# Residue replacements in a minibinder against Mu-like prophage protein Com

The starting design is a 79-residue minibinder that meets its target, Mu-like prophage protein Com, mainly through its β-strands. All structures and binding effects described here are computed, and none has been measured.

Target sequence: MKKYKPVKIFCPQCNSHVGTHDGRSTIDKIVKCKNCNKLVIYRTQTGKAENKPVPKRSCSSGVTFI

Starting design: PKIEAYLFSNLDGNPIIPVFVDDEDSGNTVIINSEIADGVARADVDKNDGFVMQVDLDTDDPEEVAKEAARIALAVLAS

Modelled complex:
Amino acid sequence: MKKYKPVKIFCPQCNSHVGTHDGRSTIDKIVKCKNCNKLVIYRTQTGKAENKPVPKRSCSSGVTFI
Amino acid sequence: PKIEAYLFSNLDGNPIIPVFVDDEDSGNTVIINSEIADGVARADVDKNDGFVMQVDLDTDDPEEVAKEAARIALAVLAS
Repeated sequence: MKKYKPVKIFCPQCNSHVGTHDGRSTIDKIVKCKNCNKLVIYRTQTGKAENKPVPKRSCSSGVTFI
Repeated sequence: PKIEAYLFSNLDGNPIIPVFVDDEDSGNTVIINSEIADGVARADVDKNDGFVMQVDLDTDDPEEVAKEAARIALAVLAS
């Protein structure tokens, strides 16, 4: 039972608790920080979180690239 | 419900597609983070910061992944 605890994700800018990662999944988790109006990406490879700006939408139904 | 989808990459360069679905009436939120790797799309489904399940998706196209994830999230909110 060594490394399968859920991991709390904190915004790197404001240190708010913004989400929790399962701990078993290898998929990065993106959540919103409403305090900073930014996205937070938790990198499973490093165990660290990064801020990303919220992308500008190109249309109401489109996928937006960062 | 309010639906947002984005496209990121993980550190290996594989697409990561977060989909956020907020149900304004209940206040519930579903987040689906999908990864496309080796021709396979897999998605983590979370409701209100609780892990629900990981699912395989039948496409490796990022736009179709986002659409299928949104469909799954709406189904989760309806249950």

Binder F8, I16, P18 and F20 gather around target I30, while binder Y6 lies against target L39, V54 and P55. Polar contacts flank this hydrophobic patch: binder E4 pairs with target K32, and binder D46 and D49 with target K29. Each design is compared with the parent, the best design so far. Residues belong to the binder unless identified as the target's.

## N10->E + D12->Q + N33->R + D49->Y

With N10->E + D12->Q + N33->R + D49->Y, predicted affinity decreases sharply. E10 gains a salt bridge to target R43, but Q12 loses the hydrogen bond to target Q45. Y49 gives up the hydrogen bonds to target T20 and the salt bridge to target K29, while R33 brings a positive charge near that lysine. Trading attraction for repulsion there plausibly contributes.

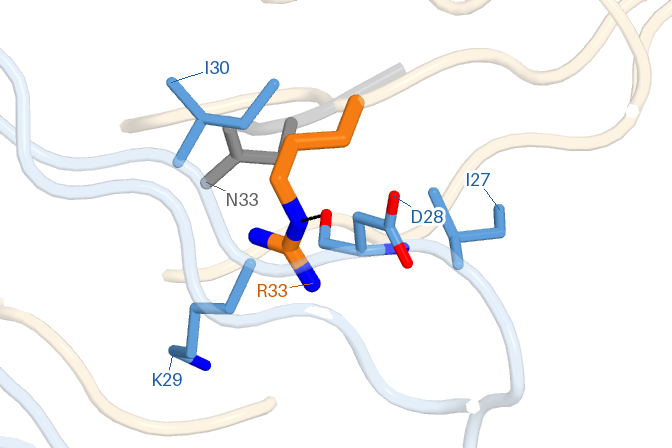
N33->R near target D28, K29 and I30, with the old side chain in gray, the new one in orange and target residues in blue. The close-ups each come from a single predicted structure, whose polar contacts are dashed; the text counts only contacts that most of the models share.

## L7->Q + L11->F + F20->Y + S34->I

The combination L7->Q + L11->F + F20->Y + S34->I is predicted to weaken binding. F20 rests on target I30, V31, K32 and L39, whereas Y20 keeps only the lysine, perhaps because a hydroxyl suits this largely nonpolar site poorly. F11 extends its contacts to target T46, and Q7 and I34 only graze the target.

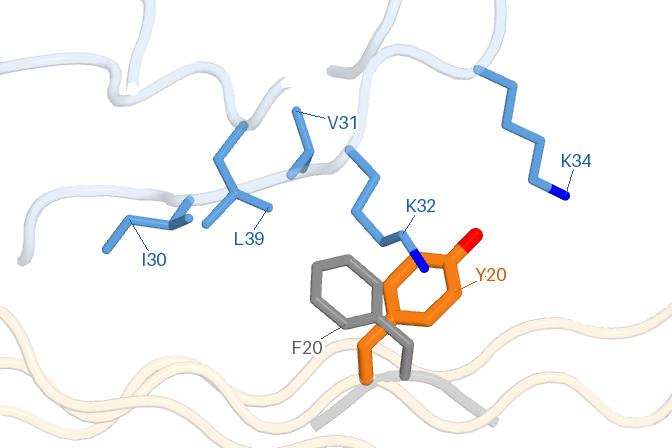
F20->Y beside target I30, V31, K32 and L39.

## S9->Y + L11->E + P18->V + D46->Y

The modelled interface improves with S9->Y + L11->E + P18->V + D46->Y, and this design becomes the parent. Y46 exchanges the salt bridge to target K29 for packing against target H21 and K29 and a hydrogen bond to the backbone of target D22. This broader fit may explain the gain, although no replacement is isolated. Y9, E11 and V18 keep their predecessors' contacts, with E11 also sitting near the like-charged target E50.

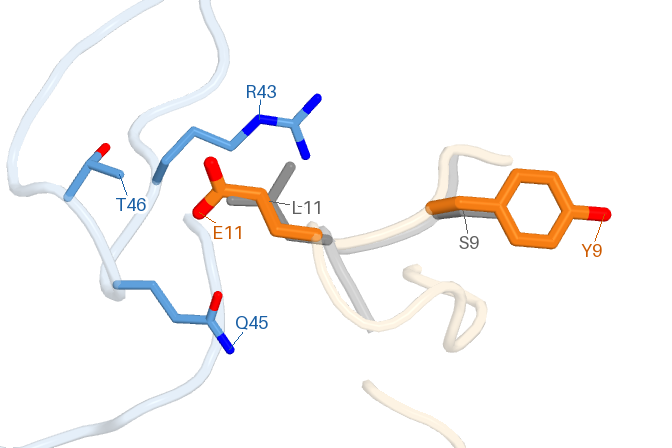
L11->E and S9->Y with target R43, Q45 and T46.

## Y6->F + F20->V + E35->I + A66->M

Y6->F + F20->V + E35->I + A66->M is expected to hurt considerably. V20 makes no stable contact, probably because valine is too short to reach the surface phenylalanine covers. M66 loses touch with target V63 and F65, and Y9 loses its backbone hydrogen bond to target R43. F6 adds packing on target L39 and V54, and I35 stays against target I27.

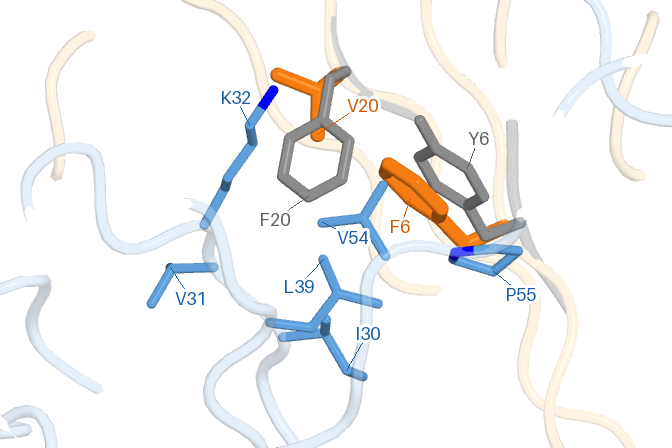
Y6->F and F20->V among target I30, K32, L39, V54 and P55.

## N10->Y + I31->Y + N33->V + A66->W

The design with N10->Y + I31->Y + N33->V + A66->W ranks far worse. It has no reliable modelled placement, so its new contacts are unknown. In the parent, N33 hydrogen-bonds to the backbone of target I30, which a valine side chain cannot do. The added aromatic bulk could also crowd the interface or the fold.

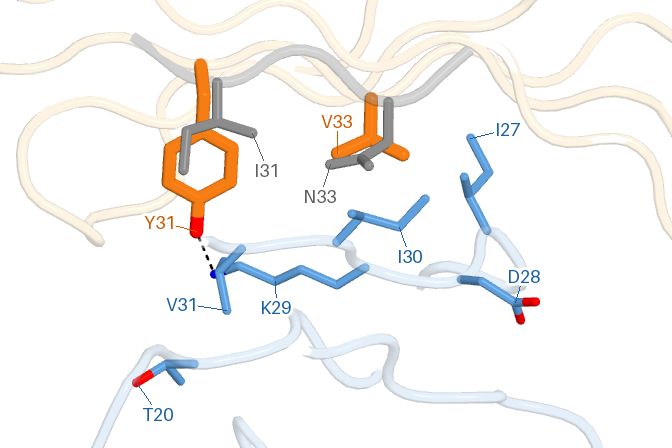
N33->V and I31->Y near target K29, I30 and V31.

## T29->E + Y46->D + Q54->E + A75->E

Predicted affinity decreases with T29->E + Y46->D + Q54->E + A75->E. D46 restores the salt bridge to target K29 but loses the tyrosine's contacts with target H21 and D22. None of the new glutamates engages the target consistently. This suggests that the ring is worth more than the ion pair, though the extra negative charge may also matter.

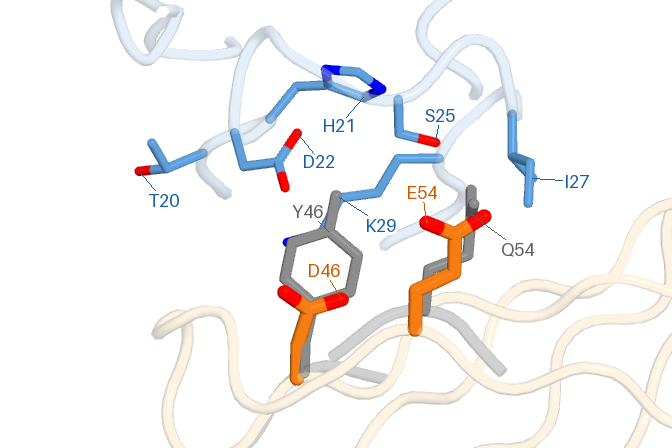
Y46->D and Q54->E with target H21, D22, S25, I27 and K29.

## A5->M + L7->D + F8->L + I31->A

A5->M + L7->D + F8->L + I31->A leaves predicted affinity essentially unchanged, and the parent stays. L8 reaches the same target residues as F8 (I30, L39, I41 and K52), so an aromatic ring appears unnecessary here. M5 and D7 give up packing on target V63 and F65, respectively, with no evident net cost, and A31 removes only a glancing contact.

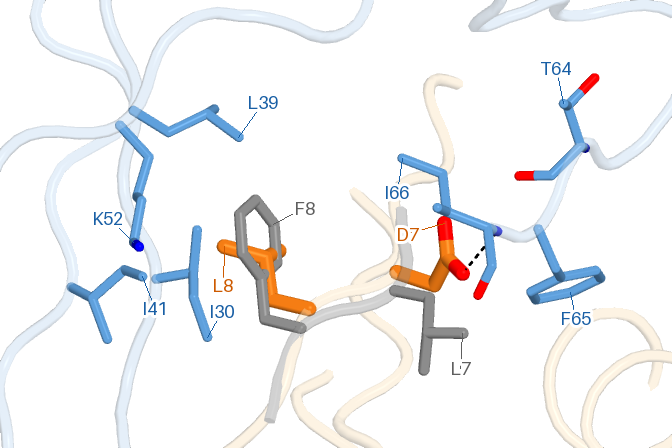
F8->L and L7->D with target I30, L39, I41, K52 and F65.

## Y6->R + N33->D + D44->N + Y46->W

Y6->R + N33->D + D44->N + Y46->W is predicted to weaken binding greatly. The complex is too uncertain to assign contacts or a cause. The replacements put a charge where Y6 meets target P55, alter the hydrogen-bonding partners of target I30 and S25, and enlarge the ring that lies against target H21 and K29.

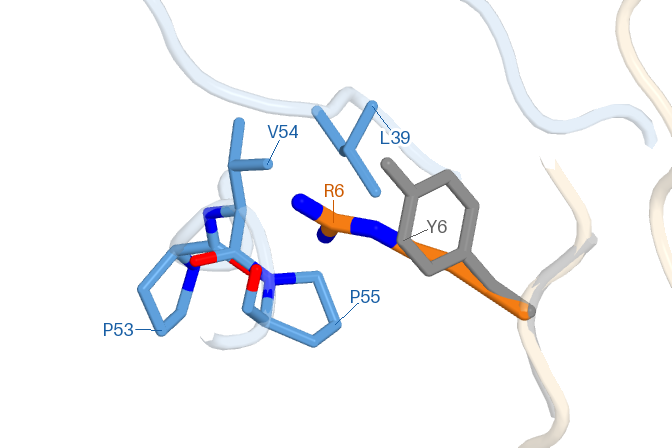
Y6->R near target L39, V54 and P55, with the variant laid onto the parent's pose.

## A5->E + L7->A + Y46->R + F51->L

With A5->E + L7->A + Y46->R + F51->L, the modelled interface deteriorates. R46 still lies along target K29, but places like charges together and loses target H21 and D22, a likely cost. E5 only brushes target V63, and L51 remains against target D22. New backbone hydrogen bonds from A7 to target T64 and I66 do not rescue the design.

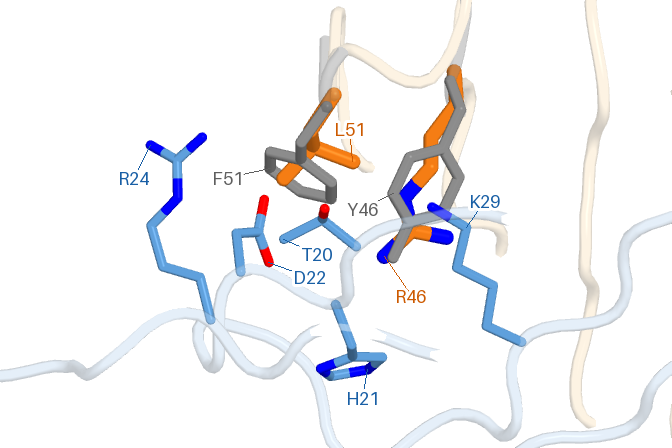
Y46->R and F51->L beside target H21, D22 and K29.

## V18->P + I31->T + Y46->D + V55->A

V18->P + I31->T + Y46->D + V55->A ranks worse. P18 touches target I30 as valine does, and positions 31 and 55 have little target contact before or after. The clearest change is again at position 46, where aspartate pairs with target K29 but leaves target H21 and D22. F51 also slips off target D22.

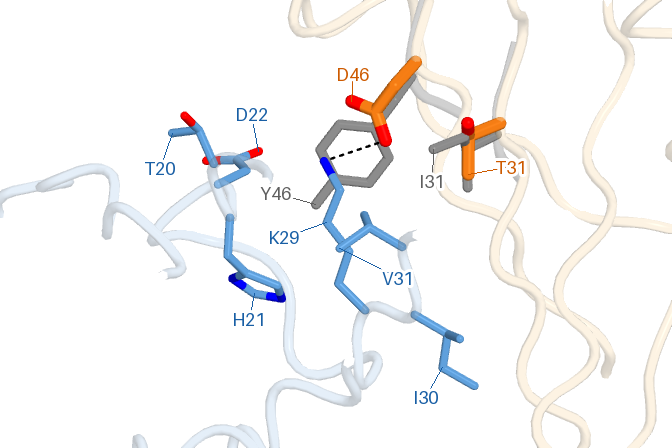
Y46->D and I31->T with target H21, D22, K29, I30 and V31.

## E11->W + I17->M + R42->W + P62->I

The set E11->W + I17->M + R42->W + P62->I is expected to hurt. W11 keeps target R43 and trades target Q45 for T46, while W42 merely preserves packing on target I27. Positions 17, 62 and 66 all lose target F65, and I16 leaves target I30. The larger side chains seem to add little, though the contacts single out no cause.

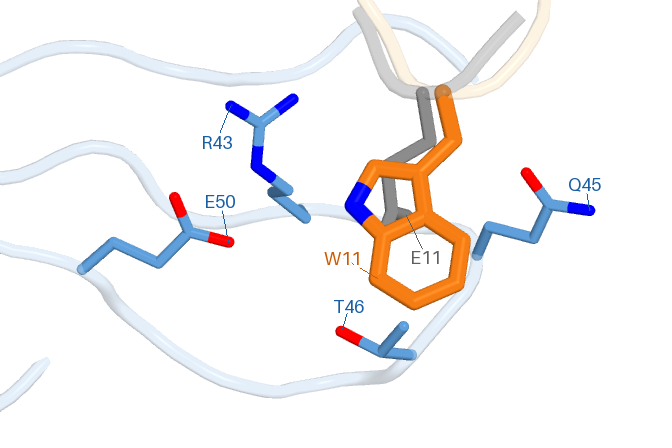
E11->W near target R43, Q45, T46 and E50.

## I3->S + F8->V + E11->S + N33->Q

Predicted affinity increases with I3->S + F8->V + E11->S + N33->Q, and this design is carried forward as the parent. S11 stays against target Q45 and removes a negative charge near target E50, which may help. Q33 preserves packing on target K29 and the hydrogen bond to the backbone of target I30. The smaller V8 retains target I30 and I41 but releases L39 and K52, while Y6 gains target V54. S3 has no lasting contact. Credit belongs to the set as a whole.

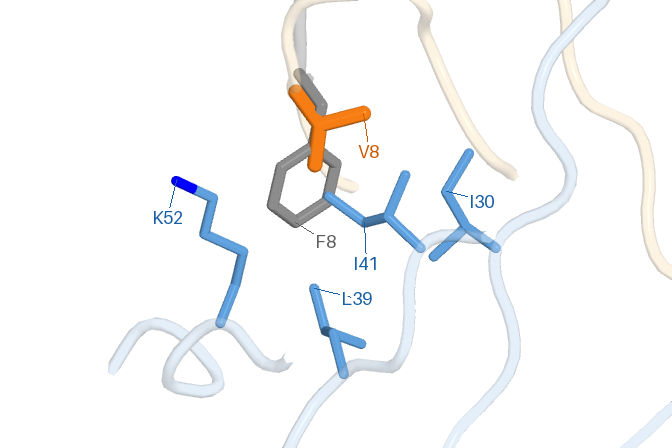
F8->V among target I30, L39, I41 and K52.

## Y6->I + V8->F + I31->F + R42->W

Y6->I + V8->F + I31->F + R42->W ranks far worse, and no dependable binding arrangement emerges. The parent's Y6 spans target L39, V54, P55 and I66, a surface isoleucine may be unable to cover. F8 is present in earlier well-defined complexes, so it is an unlikely sole cause, but combining it with F31 and W42 could cause crowding.

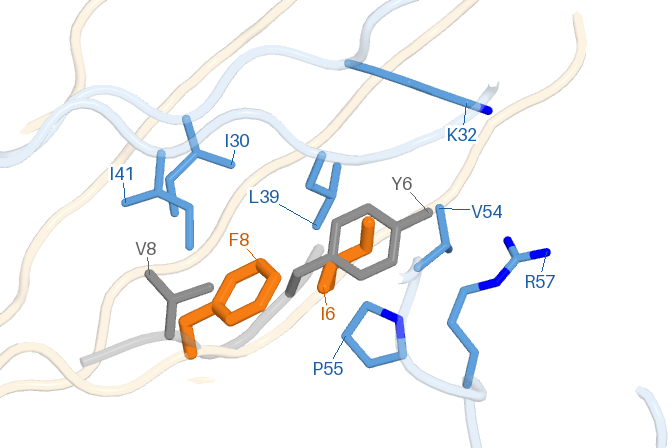
Y6->I and V8->F with target I30, L39, I41, V54 and P55.

## S3->N + V18->W + F51->N + Q54->Y

The modelled interface deteriorates markedly with S3->N + V18->W + F51->N + Q54->Y. W18 hydrogen-bonds to the backbone of target I30 and spreads onto target K32 and L39, while F20 loses target I30 and V31. The tryptophan therefore appears to compete with its neighbor for space. N51 stays against target D22, and Y54 adds a hydrogen bond to it.

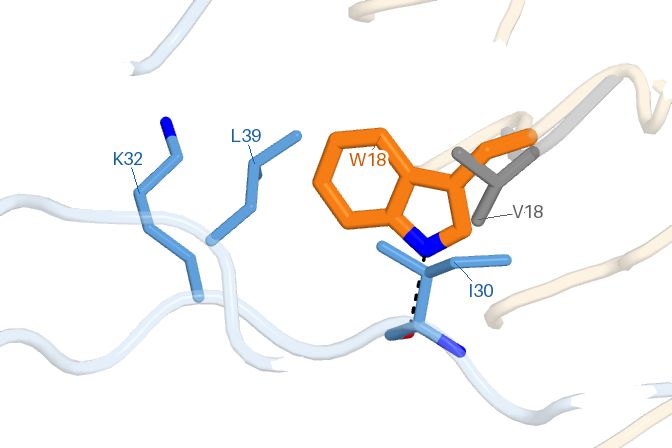
V18->W against target I30, K32 and L39.

## Y9->L + V18->N + F20->Y + D49->N

Y9->L + V18->N + F20->Y + D49->N is predicted to weaken binding substantially. Y20 loses all stable target contact. N49 retains only target G19, giving up the hydrogen bonds to target T20 and the salt bridge to target K29, which needs a negative partner. Either loss could outweigh N18's new hydrogen bond to the backbone of target I30. L9 keeps the backbone hydrogen bond to target R43.

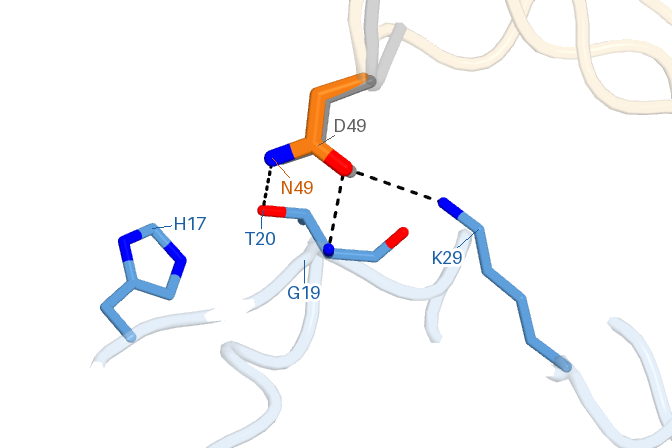
D49->N beside target G19, T20 and K29.

## S3->I + Q33->N + S34->V + Y46->D

With S3->I + Q33->N + S34->V + Y46->D, predicted affinity decreases steeply. D46 once more trades target H21 and D22 for a salt bridge to target K29. N33 keeps the hydrogen bond to target I30, and I3 and V34 stay clear of the target. Elsewhere, V8, Y9 and S11 lose target I41, R43 and Q45, respectively, a shift that the replaced residues' contacts do not explain.

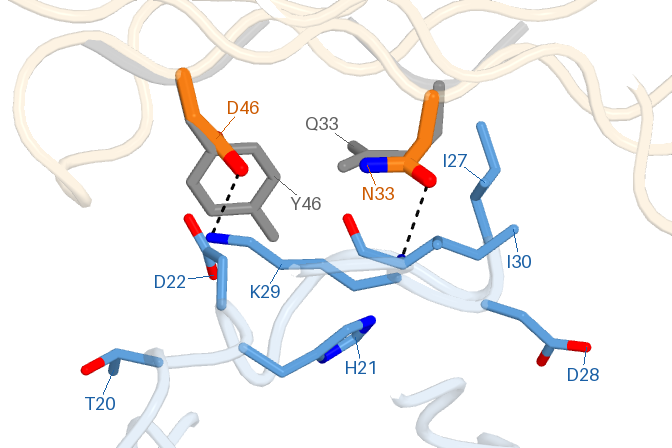
Q33->N and Y46->D with target H21, D22, K29 and I30.

## The best design

The best design carries I3->S + F8->V + S9->Y + L11->S + P18->V + N33->Q + D46->Y relative to the start. It ranks better than the starting design, and its interface is predicted with confidence.

Final sequence: PKSEAYLVYNSDGNPIIVVFVDDEDSGNTVIIQSEIADGVARADVYKNDGFVMQVDLDTDDPEEVAKEAARIALAVLAS

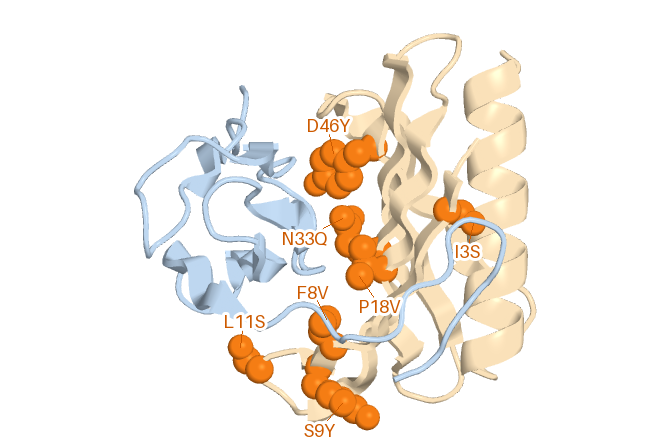
The final complex, with the target in pale blue, the binder in pale orange and side chains that differ from the start as orange spheres.

## What the predictions favor for this target

Because replacements come in groups, these preferences are inferences. The predictions favor hydrophobic coverage of target I30 and its surroundings: phenylalanine at binder position 20, tyrosine at 6, and compact nonpolar residues at 8 and 18. Position 8 appears flexible, accommodating valine, leucine or phenylalanine.

Around target K29, they favor aspartate at binder position 49, which also hydrogen-bonds to target T20, and tyrosine at 46, which reaches target H21 and D22. Every design that replaces F20, Y6, D49 or Y46 ranks worse. Position 33 suits a neutral amide that can bond to the backbone of target I30, and a small, uncharged serine fits at 11. The best design also keeps binder E4 paired with target K32, D12 with target Q45, and D44 with target S25.

The predictions disfavor positive charge beside target K29, a smaller or hydroxylated side chain at position 20, tryptophan at 18, and several bulky aromatic residues introduced at once.